The target is a carnitinyl-CoA dehydratase from Cytophagales, possibly a single domain of it. Its binding site consists mostly of loops, with some helical residues, and mixes charged and nonpolar side chains.

Target sequence: MRFYTRNDISEFGNIRFLNIKAMVDGPVFRITLNRPEKRNAFTPAMACEITFALAYAHYTSDIRCVILNAVGPVFCAGADLDAFHNPGAYPGNPAIPAPAAPITLGVAFAELHKPCIAQVEGPVFAGGFLLIGGATFVVSSREVTFSLPEVKRGIWPMQVMASLVKIMPLRKVLEFAITGRVYSAEEALEMGLITHISTREDIVNEVEKLAAIICENAPYAIQAGMEALYQLSDIPERDRHAYLKDQLDKILKSEDSVEGILAFREKRKPVWKGR

Starting binder: MSIVQELKEILQELAEMEIDVMELINFVPSDSEEGKIYDAEMDILFKIRRKISDLKYEVKENS

In silico complex, binder last:
């Protein structure tokens, strides 16, 4: 994680977050967007808090899954333009260390290297796709809408493109950005923008079930696999199989791979150590 | 045009109004009188769209 080190996140237990909630619940880490009066539009300070929480999850071996949700009727309206143009009026969180580089939310999510479930119960606009475009799973209630309306204002949603091209076909990314129109949850599912549709009544239970499935599997193998997949784009195509073989060889030396084979032979549930 | 298709078109129009109000909010201070009016408009639009969405699914299930 390029924005924070392992030493930076040692202060996590003493942090009072201003714009999010962050809660450890066994192997699950919950990040809740908490600026509902501003439709969860993120300020520089809020982006910093989200990134710090993601870094905490990244470095904490007991955390196996992140759930991202939001308070209020909107999931995220994108960047708070007033805050970015008038930063003096929007104070940061002094308890959080300064990041090692300017925060880019898309990179923060990409470098988590753990499963992340976005629980989406309200609309997502514009820069909000930096959040859910970086999630591993996006579970939406069926009435939610999705839009990338920047072209209606004469601009292009530049940074979200880096996230969206990894999760949906290029033609669908272009359709989404060029039309600027509103998409239903059903349309979002068909284009690959989201992974699951639920109802308002069932969504919490469905997200908890998915998180439980994730948390029952080998956390070291998942993190190493997700990291290897992230690095793969920097590996020349002819070298990719050799690179992946080397990454597998490292996993096969892990305590968890030994435990997984032993537990299978003994007909018992494995006890994962994350190493 | 079917009732379900008409409801889909209404939902589309409401969602586009939500985008327009969201944009207007970005151009005013959050604690201004204009900002409070836009917040109230957002709340009304979301509530109406949610009710129309629920109606669409009821009609679809009964057709």
């Amino acid at each position: 994680m390029r924005f924070y080190t392992r030493n930076d996140i040692s202060e996590f237990g003493n942090i009072r977050f201003l714009n999010i909630k962050a809660m450890v619940d066994g192997p699950v880490f919950r990040i809740t967007l908490n600026r509902p009066e501003k439709r969860n539009a993120f300020t520089p300070a809020m982006a910093c808090e989200i990134t710090f929480a993601l870094a905490y999850a990244h470095y904490t071996s007991d955390i196996r899954c992140v759930i991202l949700n939001a308070v209020g009727p909107v999931f995220c309206a994108g960047a708070d333009l007033d805050a970015f143009h008038n930063p003096g009026a929007y104070p940061g969180n002094p308890a959080i260390p300064a990041p090692a580089a300017p925060i880019t939310l898309g990179v923060a999510f990409a470098e988590l290297h753990k499963p992340c479930i976005a629980q989406v119960e309200g609309p997502v606009f514009a820069g909000g796709f930096l959040l859910i475009g970086g999630a591993t799973f996006v579970v939406s209630s069926r009435e939610v809408t999705f839009s990338l309306p920047e072209v209606k204002r004469g601009i292009w949603p530049m940074q979200v493109m880096a996230s969206l091209v990894k999760i949906m076909p290029l033609r669908k990314v272009l359709e989404f950005a060029i039309t600027g129109r509103v998409y239903s949850a059903e349309e979002a599912l068909e284009m690959g923008l989201i992974t699951h549709i639920s109802t308002r009544e069932d969504i919490v239970n469905e997200v908890e079930k998915l998180a439980a499935i994730i948390c029952e599997n080998a956390p070291y193998a998942i993190q190493a696999g997700m990291e290897a997949l992230y690095q793969l784009s920097d590996i020349p195509e002819r070298d990719r199989h050799a690179y992946l073989k080397d990454q597998l060889d490292k996993i096969l030396k892990s305590e968890d791979s030994v435990e997984g084979i032993l537990a299978f032979r003994e007909k018992r549930k494995p006890v994962w150590k994350g190493r | 045009m079917s009732i379900v298709q008409e409801l889909k078109e209404i939902l589309q129009e409401l969602a586009e109004m939500e985008i327009d109000v969201m944009e207007l909010i970005n151009f005013v201070p959050s604690d201004s009188e204009e900002g409070k009016i836009y917040d109230a408009e957002m709340d009304i639009l979301f509530k109406i769209r949610r009710k129309i969405s629920d109606l669409k699914y009821e009609v679809k299930e009964n057709s």

All structures and binding effects here were computational predictions, not experimental measurements. The 63-residue binder met the site with two helices and their connecting loop. Each mutant was made from the best design so far and compared with it.

## Mutant 1

G35→W + Y57→W was predicted to be beneficial and was carried forward. On binder helix 2, W35 lay against target E37 and hydrogen-bonded to its backbone, where glycine had made no lasting contact. W57 kept tyrosine's contact with target R142 and also reached E186. Either broad ring may have helped by covering more surface.

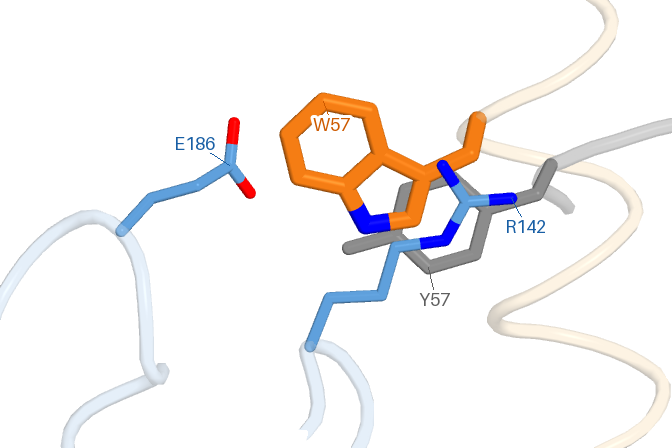
Y57→W beside target R142 and E186, with the old side chain gray, the new one orange and target residues blue. These views use one predicted model apiece and draw its polar contacts as dashes; the description keeps to bonds found in a majority of the models.

## Mutant 2

E18→I + E23→R + F27→L + E61→D was expected to reduce affinity and was dropped. On binder helix 1, R23 still touched target R153, but a salt bridge had given way to like charges, a plausible cost. Binder positions 18 and 27 were marginal contacts, and D61 preserved the bridge to target R142.

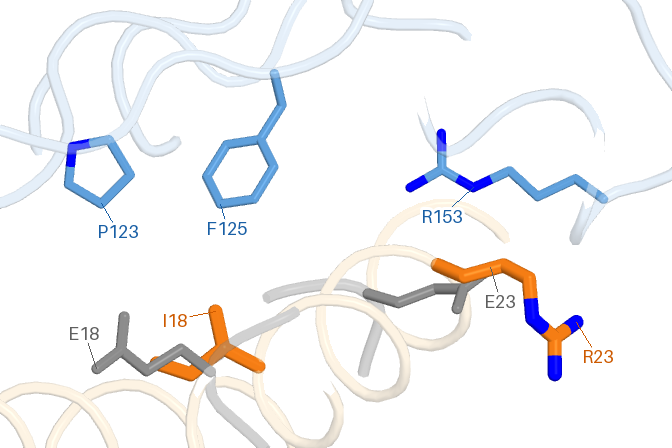
E23→R and E18→I with target P123, F125 and R153.

## Mutant 3

The calculation strongly disfavored A15→Y + R49→K + S53→P + D54→S. Binder Y15 added contact with target T145, but helix 2 lost several holds on the target: R49's hydrogen bond to the E143 backbone, S53's contact with E143 and D54's salt bridge to R200. Proline, lacking a backbone NH, may also have distorted that helix.

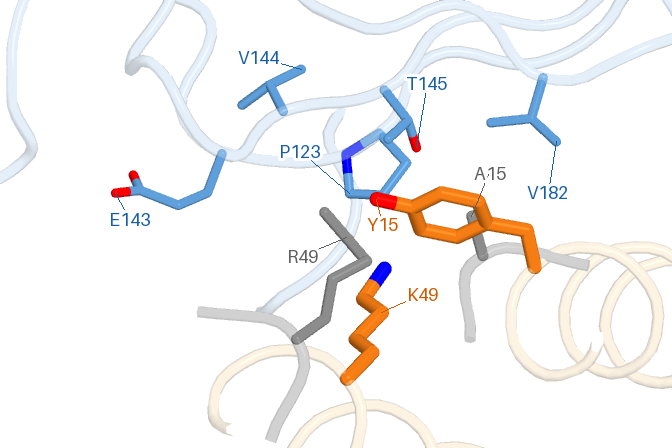
A15→Y and R49→K with target P123, E143, T145 and V182.

## Mutant 4

Q12→L + D54→Y + W57→Q was expected to be a much weaker binder. No reliable complex emerged, so its contacts were unknown. The mutations removed the acid paired with target R200 and the ring against target R142 and E186, probably greater losses than binder Q12's faint contacts.

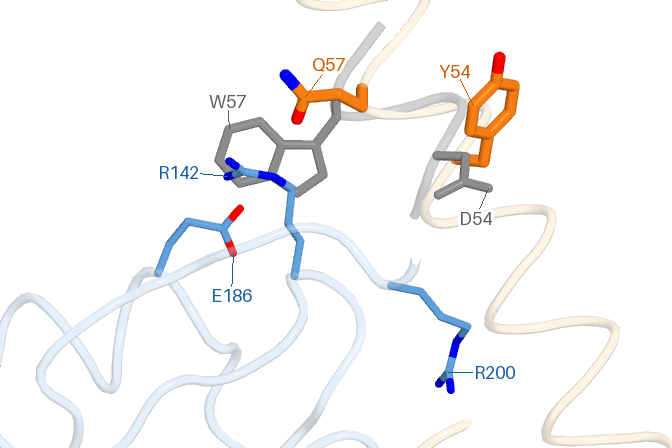
W57→Q and D54→Y with target R142, E186 and R200.

## Mutant 5

E23→Q + F46→M + E61→G was predicted to be neutral and was not kept. Binder Q23 replaced the salt bridge to target R153 with hydrogen bonds to R153 and the P149 backbone, suggesting that an uncharged polar group could serve. Binder M46 added contact with target V74, while G61 gave up the bridge to target R142.

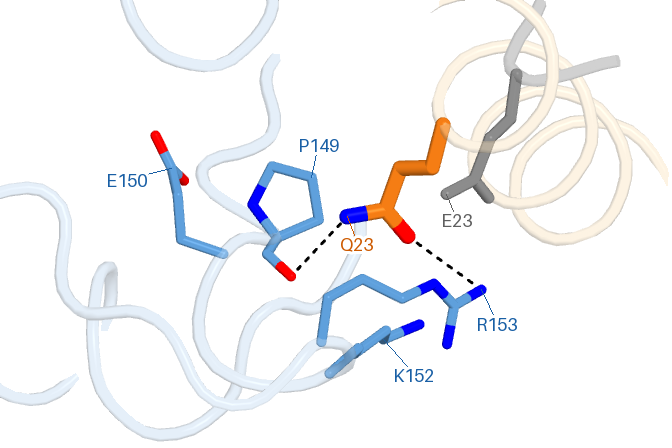
E23→Q with target P149, K152 and R153.

## Mutant 6

A15→F + W35→Y + W57→M was computed to be highly unfavorable and yielded no trustworthy binding arrangement. Binder A15 had rested against target V182, and with tyrosine in mutant 3, this result hinted at limited room there. However, both added tryptophans were also removed.

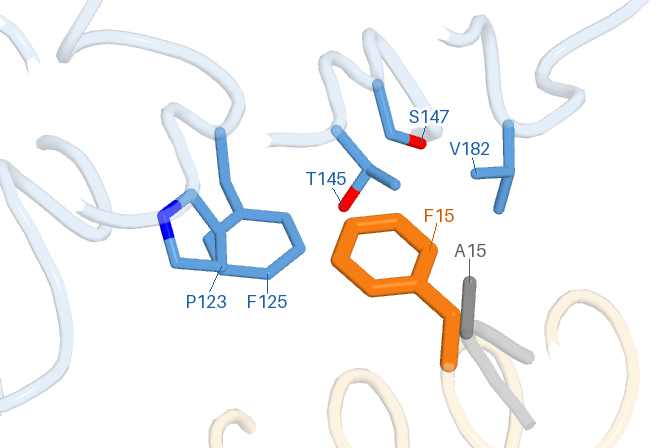
A15→F with target F125, T145 and V182.

## Mutant 7

The calculation disfavored E18→S + E23→D. The shorter binder D23 retained the salt bridge to target R153 but no longer lay against it, and S18 lost a glancing contact with target P123. Binder R49 also switched its hydrogen bond from the target's E143 backbone to T145. These small shifts did not clearly explain the outcome.

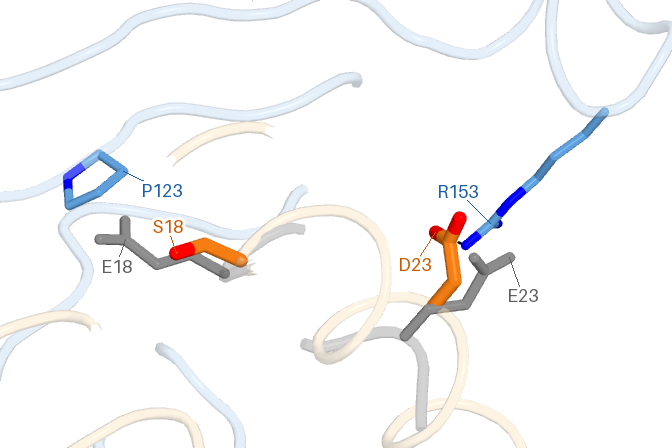
E23→D and E18→S with target P123 and R153.

## Mutant 8

I19→V + S30→D was expected to enhance affinity and became the best design so far. In the binder's loop, D30 turned a faint contact with target K38 into a salt bridge. Binder V19 stayed on target F125 and exchanged V182 for P149, while binder E16 gained a bridge to target K152 and a hydrogen bond to the V182 backbone. These gains apparently outweighed losing binder W35's packing and D39's salt bridge.

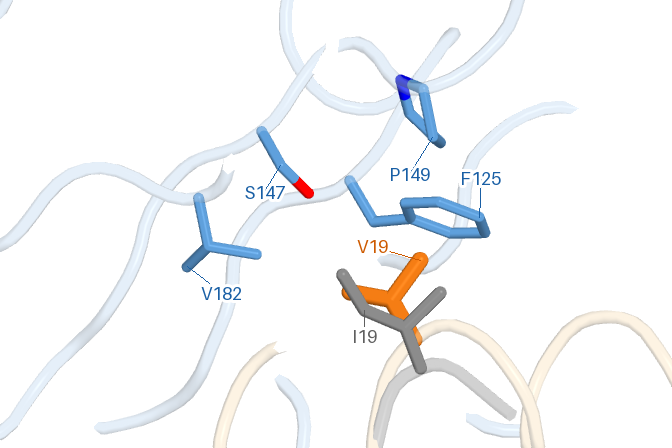
I19→V with target F125, P149 and V182.

## Mutant 9

V19→Y + E23→P + I25→D + D54→Y was predicted to be severely deleterious. Without a credible complex, the cause remained open. Tyrosine may have crowded target F125 and P149, proline may have disrupted binder helix 1, and target R153 and R200 each lost an acidic partner.

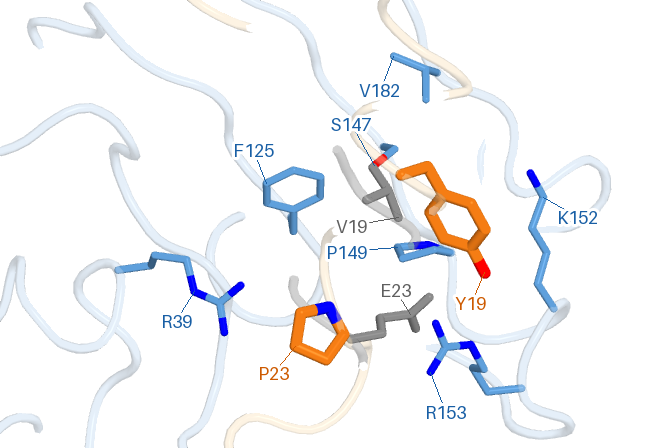
V19→Y and E23→P with target F125, P149 and R153.

## Mutant 10

E16→Y + V19→A + E23→K was expected to reduce affinity sharply, and the binder could not be placed with confidence. The acids facing target K152 and R153 were both gone, one replaced by a positive charge. Alanine also offered less nonpolar surface to target F125 and P149.

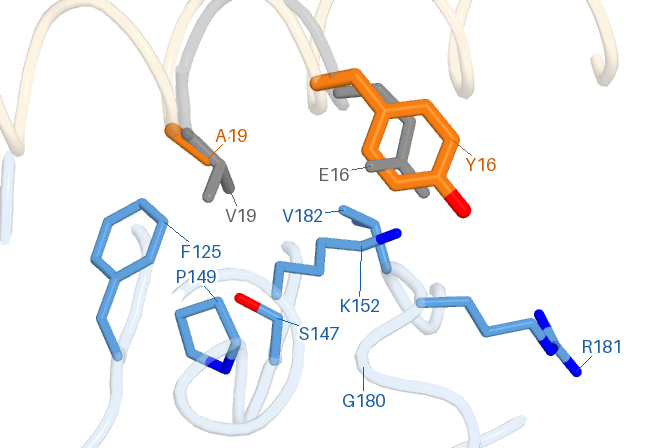
E16→Y and V19→A with target F125, P149, K152 and V182.

## Mutant 11

E23→D + I37→R + K56→Y was computed to make little difference and was set aside. This time binder D23 both touched and bridged target R153, so aspartate alone may not have explained mutant 7. Binder Y56 substituted a hydrogen bond for lysine's salt bridge to target E186, and binder position 37 remained out of contact.

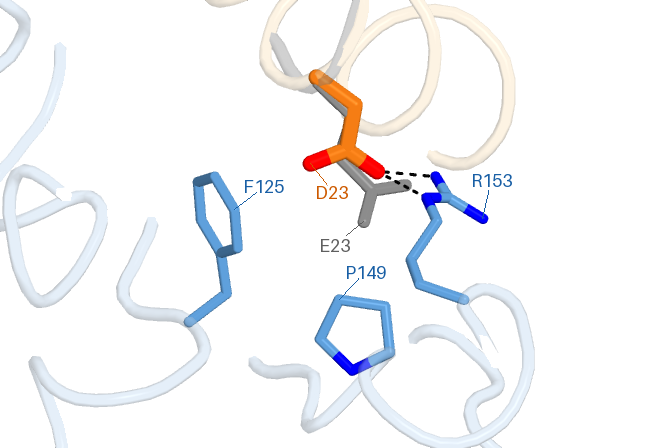
E23→D with target F125, P149 and R153.

## Mutant 12

M22→L + M42→F + K56→Y was favored by the calculation and adopted. Both methionines had touched target R39. On the binder, L22 now also reached target F125, F42 added target P73 and V74, and Y56 packed against and hydrogen-bonded to target E186. Because Y56 had appeared in a neutral mutant, better filling of the nonpolar patch seemed the likelier explanation.

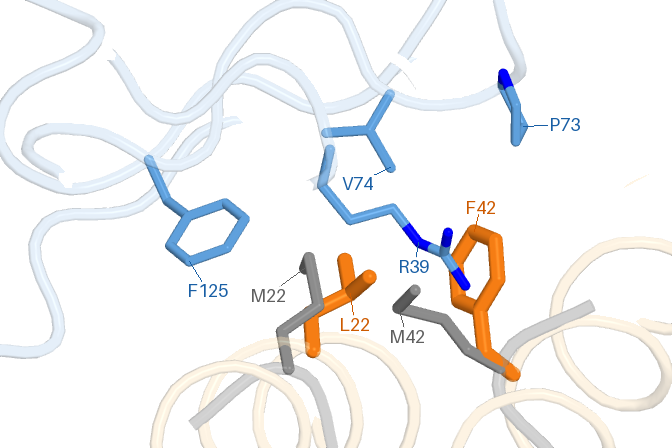
M22→L and M42→F with target R39, P73, V74 and F125.

## Mutant 13

A15→G + E34→D + R50→I + E61→D was predicted to be neutral and was not retained. Binder I50 lay against target E143, giving up arginine's salt bridge there but also its like-charge approach to target R200, perhaps an even trade. On the binder, G15 only grazed target V182, D34 made no lasting contact and D61 still bridged target R142.

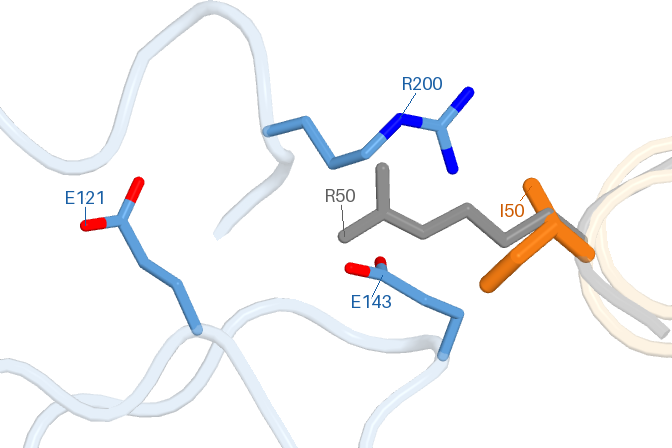
R50→I with target E121, E143 and R200.

## Mutant 14

I25→E + N26→F + F46→L + R50→I was expected to be a stronger binder and became the best design so far. Binder F26 settled onto target A41 and A77, where asparagine had only brushed the surface. Binder L46 kept target P73 and added P123, I50 again met target E143, and E25 remained marginal. The added nonpolar contacts were a plausible source of the gain.

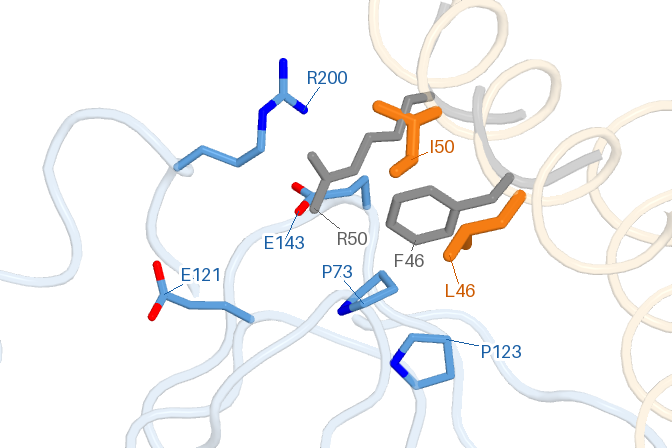
R50→I and F46→L with target P73, P123, E143 and R200.

## Mutant 15

F42→H + S53→A was computed to be very unfavorable. Binder H42 hydrogen-bonded to target R39 but lost phenylalanine's contacts with target V74 and F125, whereas A53 still touched target E143. The smaller, more polar ring was therefore the likelier cause.

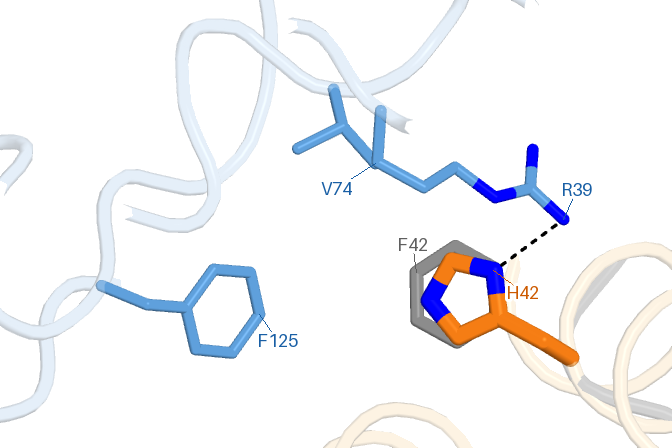
F42→H with target R39, V74 and F125.

## Mutant 16

A15→G + D39→K + E58→Y was predicted to be beneficial and was kept. Binder K39 traded a salt bridge with target R39 for a nearby like charge, but retained its backbone hydrogen bond to R39 and gained a hydrogen bond to the target's E37 backbone. Binder E25 and F26 gained packing on target R39 and K38, respectively. G15 only skimmed the target and Y58 made no lasting contact, so the contacts explained the gain only partly.

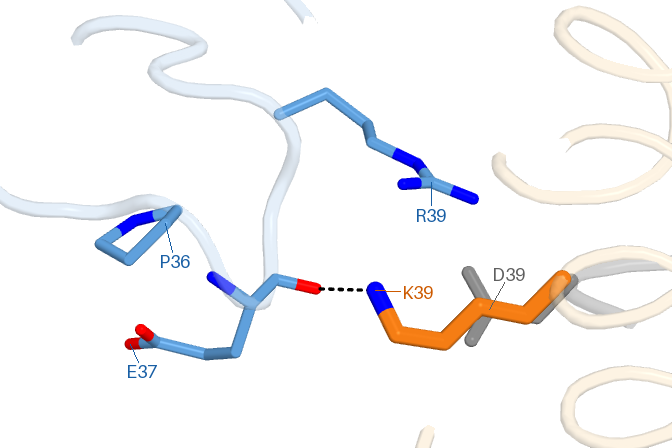
D39→K with target P36, E37 and R39.

## What the target wants

Mutant 16, combining the mutations of mutants 1, 8, 12, 14 and 16, was the best overall and was expected to be a much stronger binder than the start.

Final binder: MSIVQELKEILQELGEMEVDVLELEFFVPDDSEEWKIYKAEFDILLKIRIKISDLYWYVKENS

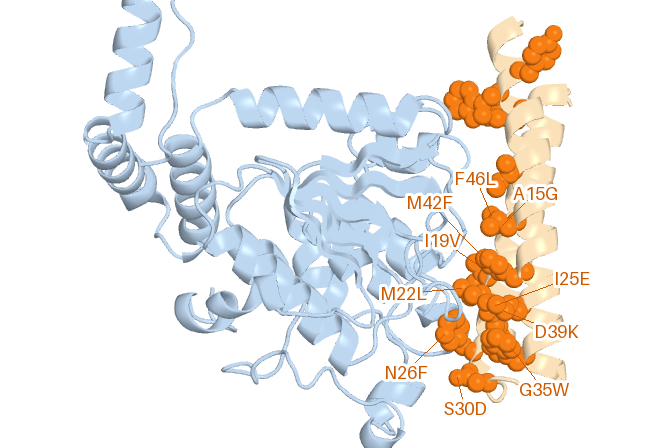
The final complex, with the target pale blue, the binder pale orange and side chains that differ from the start as orange spheres.

Since mutations always came in groups, preferences at single positions were inferences. The predictions favored a nonpolar center of binder V19, L22, F26, F42 and L46, covering target A41, P73, V74, A77, P123, F125 and P149.

Around it, they favored acids facing the target's positive charges: binder E16 with K152, D20 and E23 with R153, E25 and D43 with R39, D30 with K38, and D54 with R200. Binder E61 bridged target R142 but seemed dispensable. Along helix 2, binder R49 hydrogen-bonded to target E143 and T145, W57 covered target R142 and E186, and Y56 and K60 gave E186 polar partners.

The predictions disfavored mutants with an aromatic ring at binder position 15 or 19, a positive charge at 23, histidine at 42, a replacement for D54 or W57, or proline within either helix.